The target was the DNA mimic protein DMP19 C-terminal domain-containing protein from Vibrionaceae.

Target sequence: MKELIEKHKQGDLSDSDLIYCVYEFLFSKTMRDTEFSCLSESERHLFYTLALEGQVLNGGFYQYFDSCDGDNIFHAIEGFEVIGLRSAKKIAMKTLLLFQNSSPSMNEDVRREQLQGLTVKDFGVLQTLSHEFADLESENAKLFVRFIYSLS

Starting minibinder sequence: MTKEEVIEAVNRIGEKFSDAIKDIGVDPEELLEKVKDKAEELAEQGKASLKSILFIFRTELIKGKRQRKK

Computed backbone of the complex, before any changes:
């Protein structure tokens, strides 16, 4: 991580490249460890938030909740707060309202059943929130980089 | 990204993590084929990037790991 920050300071990595490389590093540490005990608290905040961003940018919040990453929605929301991604946090919290008791299941199979119960109107809401989240990408990148710098 | 760039990126990720894939017990060739298929779909939509490919790879790896628990 320290070497990546140094390369970015020297202009050898863009904001996007730095974020990709940091996520790749965190992913490599966690490939065999489902409890993420090898990550510091700050690294977990980065890992959960970047995982959400990746899924949402690829296929929206529907894809996020349909994937294993959706297990970690509450960890991602906490991570957005700690990192300072206020707008991203608000959008993520709005997605909770589509689930009974604002509580998507942490069980992937149960959560998929919840998603299948959504109306056409509910899917429209998810699509709108996904577009709003995607519009934040440049702003979010700057805040991710600032947080990454704070870890050194 | 073109389809050729996607395939190259998937192969590079597979090589970088090949030992970990085998240690987890997931078939590397089956995994990478699934990742290529999904990454090519994103490329057709103009959405493919190194970041999106890595997220697809991670998602498919976790699915494979969970299936082996049975």
């Amino acid at each position: 991580m320290k070497e990546l920050i140094e390369k970015h300071k020297q202009g050898d990595l863009s904001d996007s490249d730095l974020i990709y490389c940091v996520y790749e590093f965190l992913f490599s540490k966690t490939m065999r460890d489902t409890e993420f005990s090898c990550l510091s608290e700050s690294e977990r905040h980065l890992f959960y938030t970047l995982a959400l961003e990746g899924q949402v940018l690829n296929g929206g919040f529907y894809q996020y909740f349909d994937s294993c990453d959706g297990d970690n929605i509450f960890h991602a929301i906490e991570g957005f707060e700690v990192i300072g991604l206020r707008s991203a946090k608000k959008i993520a919290m709005k997605t909770l309202l589509l689930f009974q008791n604002s509580s998507p299941s942490m069980n992937e199979d149960v959560r998929r059943e919840q998603l299948q119960g959504l109306t056409v109107k509910d899917f429209g809401v998810l699509q709108t929130l996904s577009h709003e989240f995607a519009d934040l990408e440049s702003e979010n990148a700057k805040l991710f980089v600032r947080f990454i710098y704070s870890l050194s | 990204m073109t389809k050729e760039e996607v395939i190259e990126a998937v192969n590079r990720i597979g090589e970088k993590f090949s030992d970990a894939i085998k240690d987890i017990g997931v078939d590397p060739e089956e995994l990478l084929e699934k990742v290529k298929d999904k990454a090519e779909e994103l490329a057709e939509q103009g959405k493919a990037s190194l970041k999106s490919i890595l997220f697809i790879f991670r998602t498919e790896l976790i699915k494979g790991k969970r299936q082996r628990k049975k």

However plausible, the structures and binding effects described here are predictions, and none was measured.

## Mutant 1: K51E and R66F

Two mutations were made together in helix 3 of the binder, where K51 formed a salt bridge with target E53, and R66 with target D71 and E108. With K51E and R66F, the complex was predicted to form far less readily, so the starting design remained the baseline. The mutant could not be placed reliably on the target. Removing positive charges that faced acidic residues, and adding a negative one, probably did the damage, although neither mutation could be blamed alone.

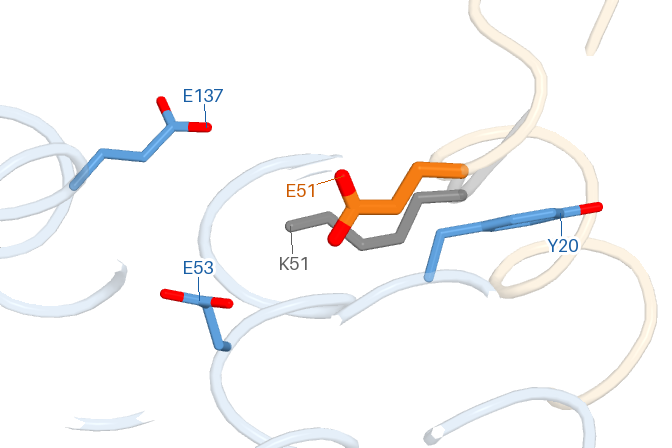
K51E is shown with target Y20, E53 and E137, the old side chain in gray, the new one in orange and the target residues in blue. These views use one predicted model apiece and draw its polar contacts as dashes; the text follows the consensus of the predictions, so the two can differ.

## Mutant 2: A20V

Binder A20, in helix 1, rested against target M31. The A20V change was predicted to be neutral for binding and was not kept. Valine also touched M31, but binder F17 and F57 lost their contacts with it. The larger side chain may simply have traded one kind of nonpolar packing for another.

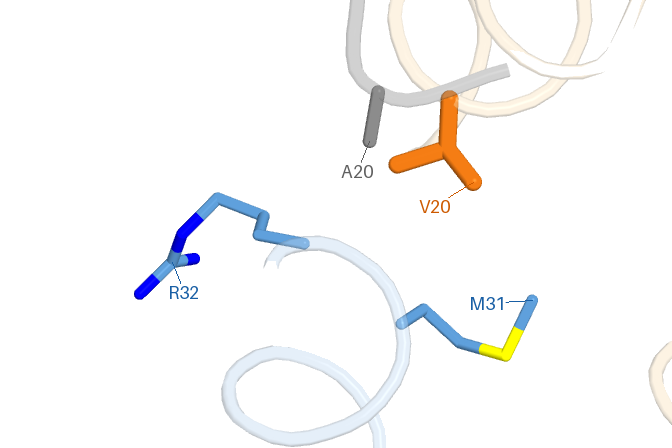
A20V is shown with target M31 and R32.

## Mutant 3: A20L

The same alanine beside target M31 was next replaced with leucine. The binder bearing A20L was predicted to engage the target about as tightly as the baseline, which stayed unchanged. Leucine reached target F27, M31 and R32, and binder I62 met M31. These gains were perhaps offset, since binder F17 and F57 again parted from M31 and binder R66 lost its salt bridge to target D71.

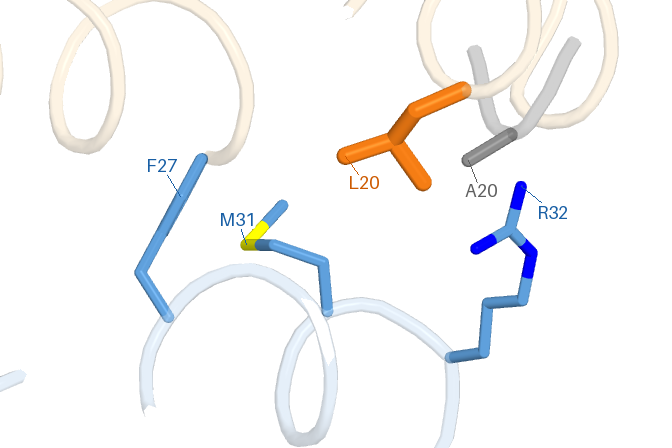
A20L is shown with target F27, M31 and R32.

## Mutant 4: K51R and L61Y

In helix 3, binder K51 paired with target E53, while binder L61 only grazed target F27 and M31. With K51R and L61Y in place, the baseline was outperformed in the prediction, and both mutations were carried forward. Arginine kept the salt bridge and packed against target I19, Y20 and E53, while tyrosine settled on M31. Either larger side chain could have helped by covering more surface, but their effects were not separated. The gain came despite the loss of contacts from binder R58 to target F47 and binder R66 to target D71.

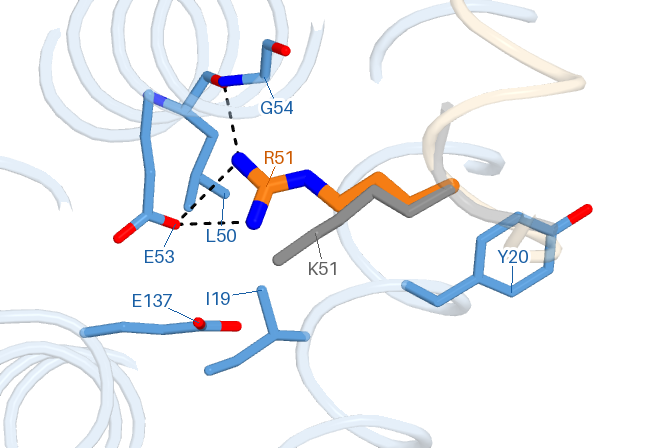
K51R is shown with target I19, Y20, L50, E53, G54 and E137.

## Mutant 5: R51H

The binder's new R51, which touched target I19, Y20 and E53, was changed to histidine. With R51H, the binder ended up binding worse in the model, and arginine was retained. Histidine touched only Y20. Being shorter and mostly uncharged, it apparently could neither maintain the salt bridge to E53 nor make up for it by packing.

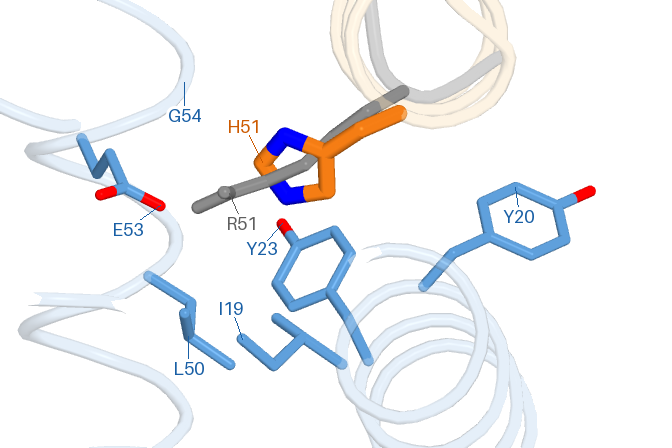
R51H is shown with target I19, Y20, Y23, L50, E53 and G54.

## Mutant 6: L50P

Binder L50, near the start of helix 3, lay against target Y20. Compared with the baseline, the L50P mutant was predicted to bind more tightly, and it became the new baseline. Proline kept the Y20 contact, while binder L54 lost touch with target F27, so the contacts did not explain the gain. Proline is often tolerated in the first turn of a helix, and its rigid ring may have steadied the backbone there.

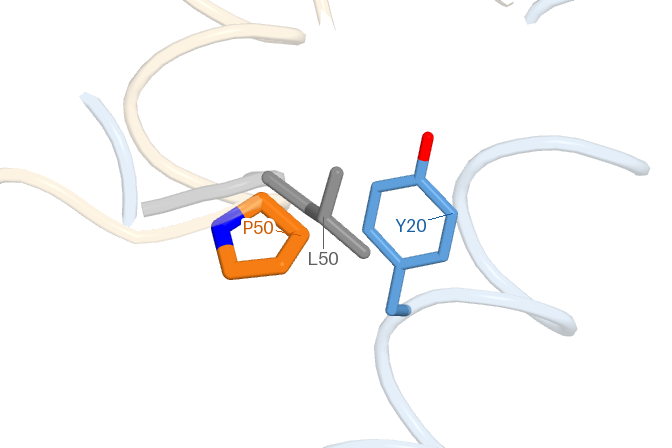
L50P is shown with target Y20.

## Mutant 7: F17V

Binder F17 projected from helix 1 onto target E24, F27, S28 and M31. When the binder underwent F17V, its complex was predicted to form far less readily, and the mutation was discarded. No dependable bound structure emerged. Valine was probably too small to span the patch covered by the aromatic ring, and its branched side chain is also less suited to a helix.

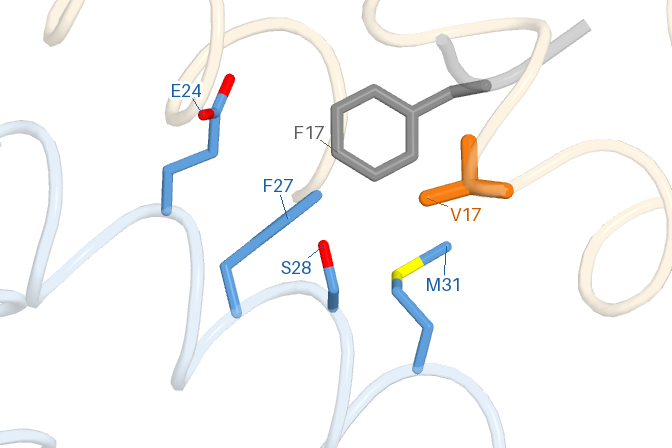
F17V is shown with target E24, F27, S28 and M31.

## Mutant 8: P50Y

Binder P50, in contact with target Y20, was exchanged for tyrosine. The P50Y change hurt predicted binding, so proline stayed. Tyrosine also lay against Y20, and no other contacts changed. Because leucine, proline and tyrosine all reached the same partner, the preference for proline more likely reflected backbone shape than side-chain area.

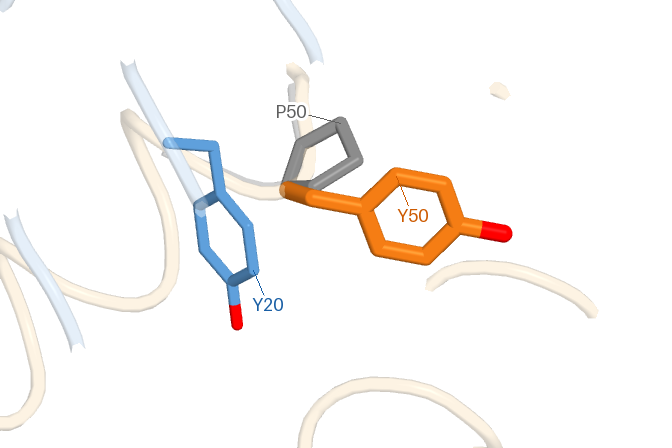
P50Y is shown with target Y20.

## Mutant 9: K47L

Binder K47 sat in the loop before helix 3, just brushing target L57 and N58. The binder bearing K47L was expected to engage the target less tightly than the baseline and was set aside. Leucine found no consistent partner on the target. So small a change in contacts explained little, although lysine may have better suited an exposed loop near an acidic protein.

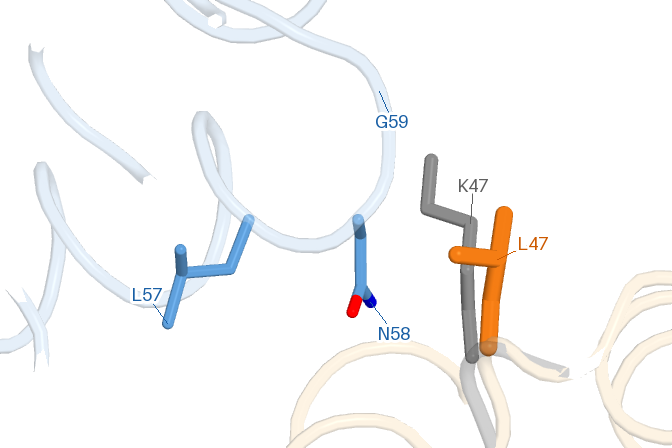
K47L is shown with target L57, N58 and G59.

## Mutant 10: A20V

Binder A20, still against target M31, was again changed to valine, now alongside P50, R51 and Y61. Once A20V was made, the baseline was surpassed in predicted binding, and valine was kept. It touched both M31 and target R32. Binder D23 and I24 also packed against R32 and binder L54 regained target F27, although binder S52 lost a backbone hydrogen bond to target N58. The same mutation had been neutral in the starting design, which suggested that its value depended on how the rest of the binder was seated.

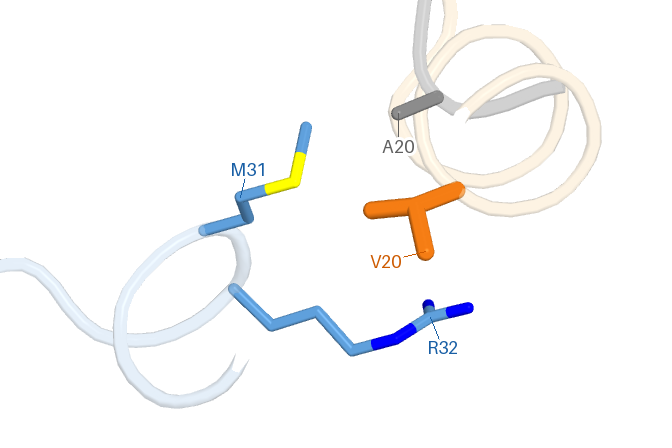
A20V is shown with target M31 and R32.

## Mutant 11: F55E

Binder F55, in helix 3, covered target Y23, L50, A51 and G54. As for F55E, the binder ended up with better predicted binding, and this mutant became the baseline. Glutamate formed a hydrogen bond to Y23 and packed against target Y23, G54 and Q55. Binder L42 met target N58, and binder S52 recovered its backbone hydrogen bond to that residue. These interactions seemingly outweighed both the lost nonpolar packing and the nearby negative charge of target D69. A site occupied by an aromatic ring thus did not necessarily require one.

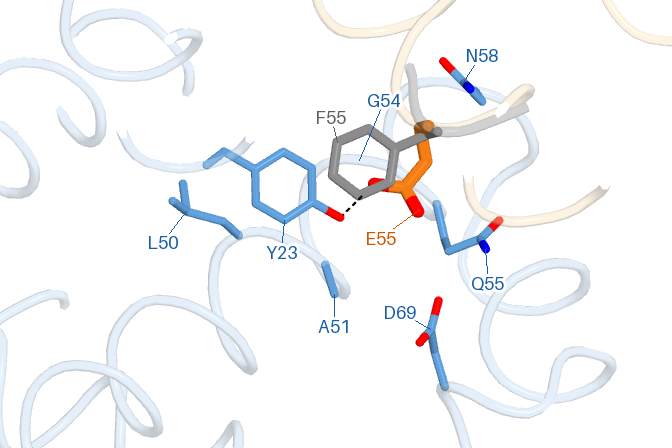
F55E is shown with target Y23, L50, A51, G54, Q55, N58 and D69.

## Mutant 12: V20P

Binder V20, touching target M31 and R32 from helix 1, was replaced with proline. Set side by side, the V20P mutant and the baseline were predicted to bind about equally, and valine remained. Proline kept only the M31 contact. Direct contact with R32 therefore appeared dispensable at this position, although the contacts did not show why proline was tolerated within a helix.

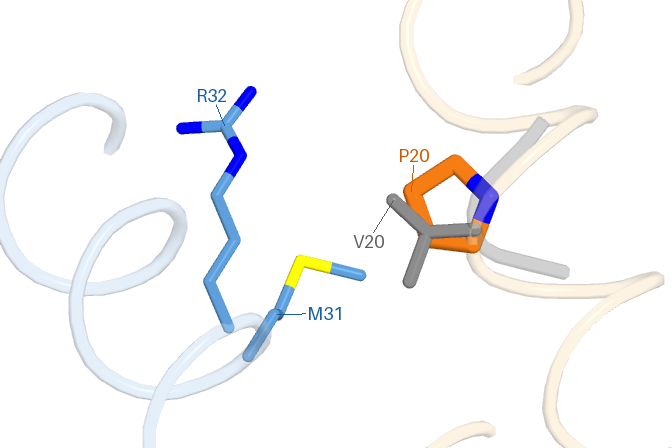
V20P is shown with target M31 and R32.

## Mutant 13: F17Y

A hydroxyl group was added to binder F17, whose ring then lay on target E24, S28 and M31. After F17Y, the complex was computed to form less readily, so phenylalanine was retained. Tyrosine kept S28 and M31 but exchanged packing against E24 for a hydrogen bond, and binder R51 lost contact with target Y23. The new bond may not have repaid the cost of taking the hydroxyl out of water.

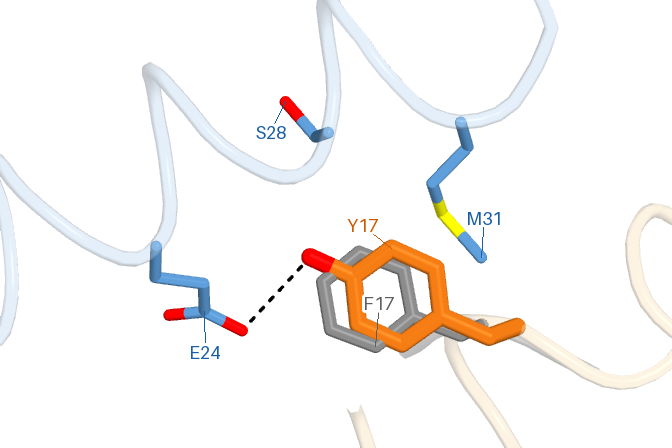
F17Y is shown with target E24, S28 and M31.

## Mutant 14: L42S

Binder L42, in helix 2, leaned on target N58. The L42S change hurt predicted binding severely and was rejected. Serine formed a hydrogen bond to N58, but the backbone hydrogen bond between binder S52 and N58 disappeared. The bulk of leucine probably supported this edge of the interface, and perhaps the binder's own fold, in a way that a small polar residue could not.

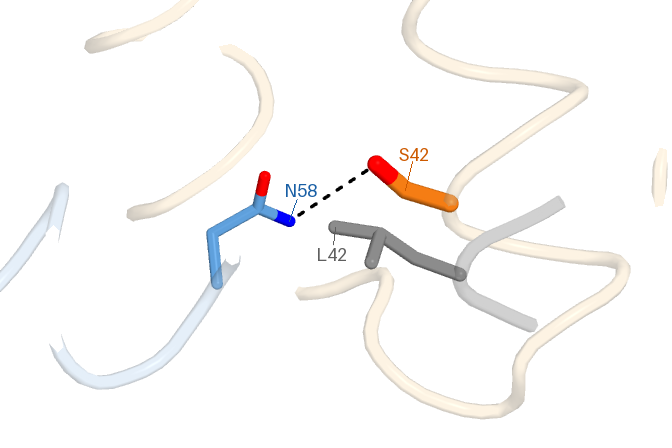
L42S is shown with target N58.

## Mutant 15: E55R

The charge was reversed at binder E55, which was hydrogen-bonded to target Y23, touched target G54 and Q55, and lay near target D69. The binder bearing E55R was predicted to engage the target far less tightly than the baseline, so glutamate stayed. Arginine made no salt bridge with D69. It kept G54 and Q55 but left Y23 and bonded to target N58, which lost its bond to binder S52. Both phenylalanine and glutamate had touched Y23, suggesting that this contact mattered more than the neighbouring charge.

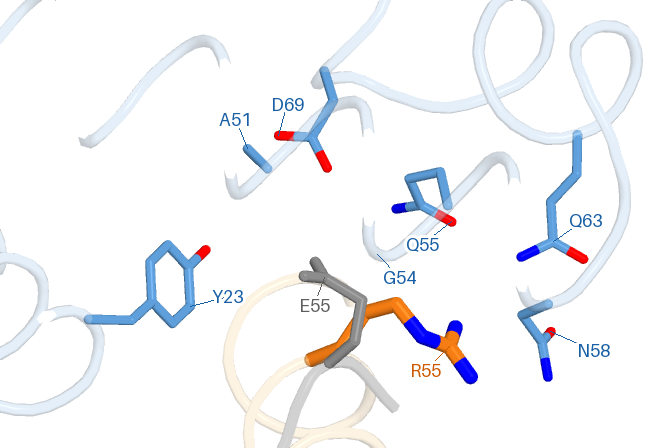
E55R is shown with target Y23, A51, G54, Q55, N58, Q63 and D69.

## Mutant 16: I62F

Binder I62, in helix 3, packed against target C68. When I62F was introduced, the baseline remained the better predicted binder and was kept. Phenylalanine lay on target F27 instead of C68, and binder L54 also gained contact with F27. The ring may have fitted poorly beside C68, and extra packing on F27 apparently did not compensate.

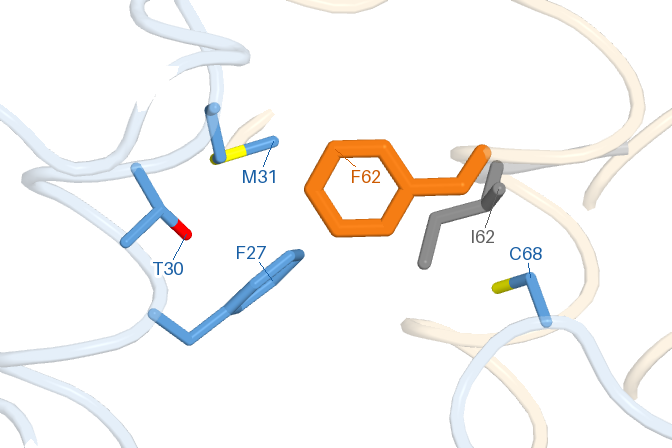
I62F is shown with target F27, T30, M31 and C68.

## Mutant 17: I13L

Binder I13, in helix 1, made only glancing contact with target Y20. With I13L, the binder ended up binding better in the model, and the mutation joined the baseline. Leucine itself only skimmed target Y20 and E24, but neighbouring binder R12 gained a hydrogen bond to Y20 and a salt bridge with E24. Binder I24 also regained target R32, while binder F57 lost target M31. The benefit was probably indirect, with leucine, a better helix former, helping to position its neighbours.

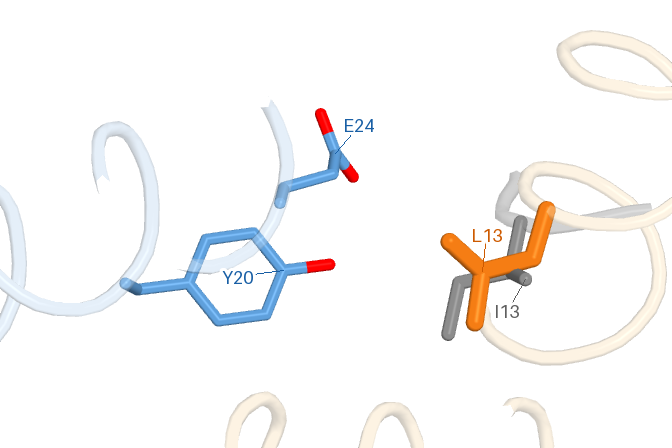
I13L is shown with target Y20 and E24.

## Mutant 18: R51F

Binder R51 by now packed against target Y23, donated a hydrogen bond to the backbone of target L50 and paired with target E53. Against the baseline, the R51F mutant was predicted to bind about the same, and it was not adopted. Phenylalanine lay across target Y23, L50, E53 and G54, and binder E55 gained a hydrogen bond to target Q55. Broad packing, which histidine had not achieved, apparently helped replace the polar interactions of arginine.

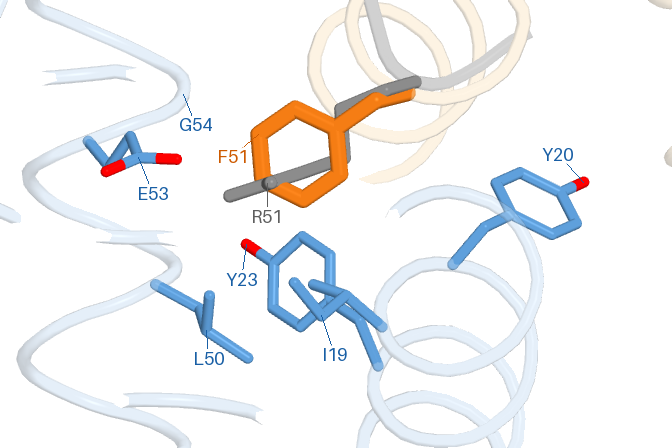
R51F is shown with target I19, Y20, Y23, L50, E53 and G54.

## Mutant 19: L54I

Binder L54, in helix 3, nestled among target Y20, Y23, E24 and F27. When the binder underwent L54I, its complex was predicted to form about as readily, and leucine was left in place. Isoleucine touched the same residues, although binder R51 lost its salt bridge with target E53. The site seemed to accept either shape of a nonpolar side chain this size.

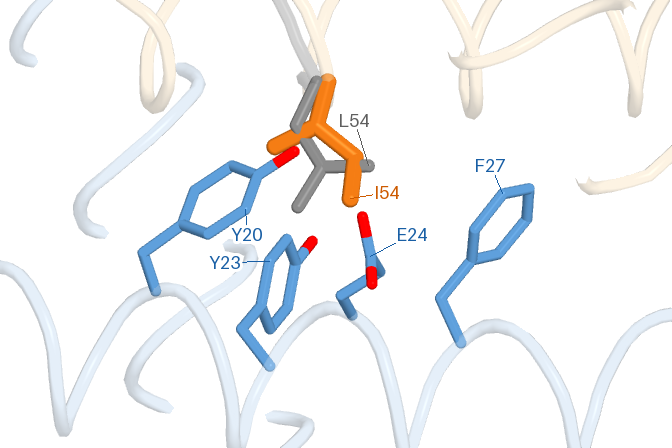
L54I is shown with target Y20, Y23, E24 and F27.

## What the predictions favored

The best design was mutant 17, which carried I13L, A20V, L50P, K51R, F55E and L61Y and was predicted to bind far better than the starting design.

Final sequence: MTKEEVIEAVNRLGEKFSDVIKDIGVDPEELLEKVKDKAEELAEQGKASPRSILEIFRTEYIKGKRQRKK

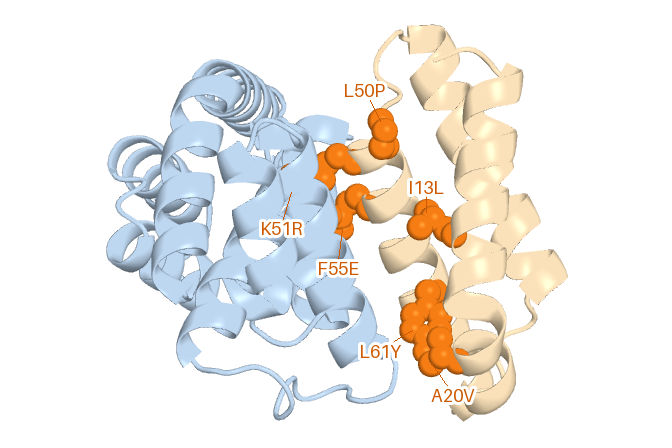
The final complex is shown with the target in pale blue, the binder in pale orange and the side chains that differ from the start as orange spheres.

The predictions favored a binder that covered target Y20, Y23, F27 and M31 with nonpolar groups and met the surrounding charges with salt bridges. In binder helix 1, they preferred phenylalanine at 17, leucine at 13 and a compact valine or proline at 20. Binder R12 and K16 paired with target E24, and binder D23 with target R32. In helix 2, they preferred leucine at 42, beside target N58.

In binder helix 3, they favored proline at 50, arginine or phenylalanine at 51, leucine or isoleucine at 54, glutamate at 55 to bond with target Y23, and isoleucine at 62 against target C68. Binder Y61 covered target F27 and M31, and binder R58 and R66 paired with target D69 and E108, respectively, though none of these three positions was tested alone.

The predictions weighed most heavily against shrinking binder F17 or L42, placing arginine at 55, or combining K51E with R66F. They also disfavored F17Y, K47L, P50Y, R51H and I62F. A new hydrogen bond or a larger side chain was no assurance of better predicted binding, since each had to be weighed against the contacts it displaced.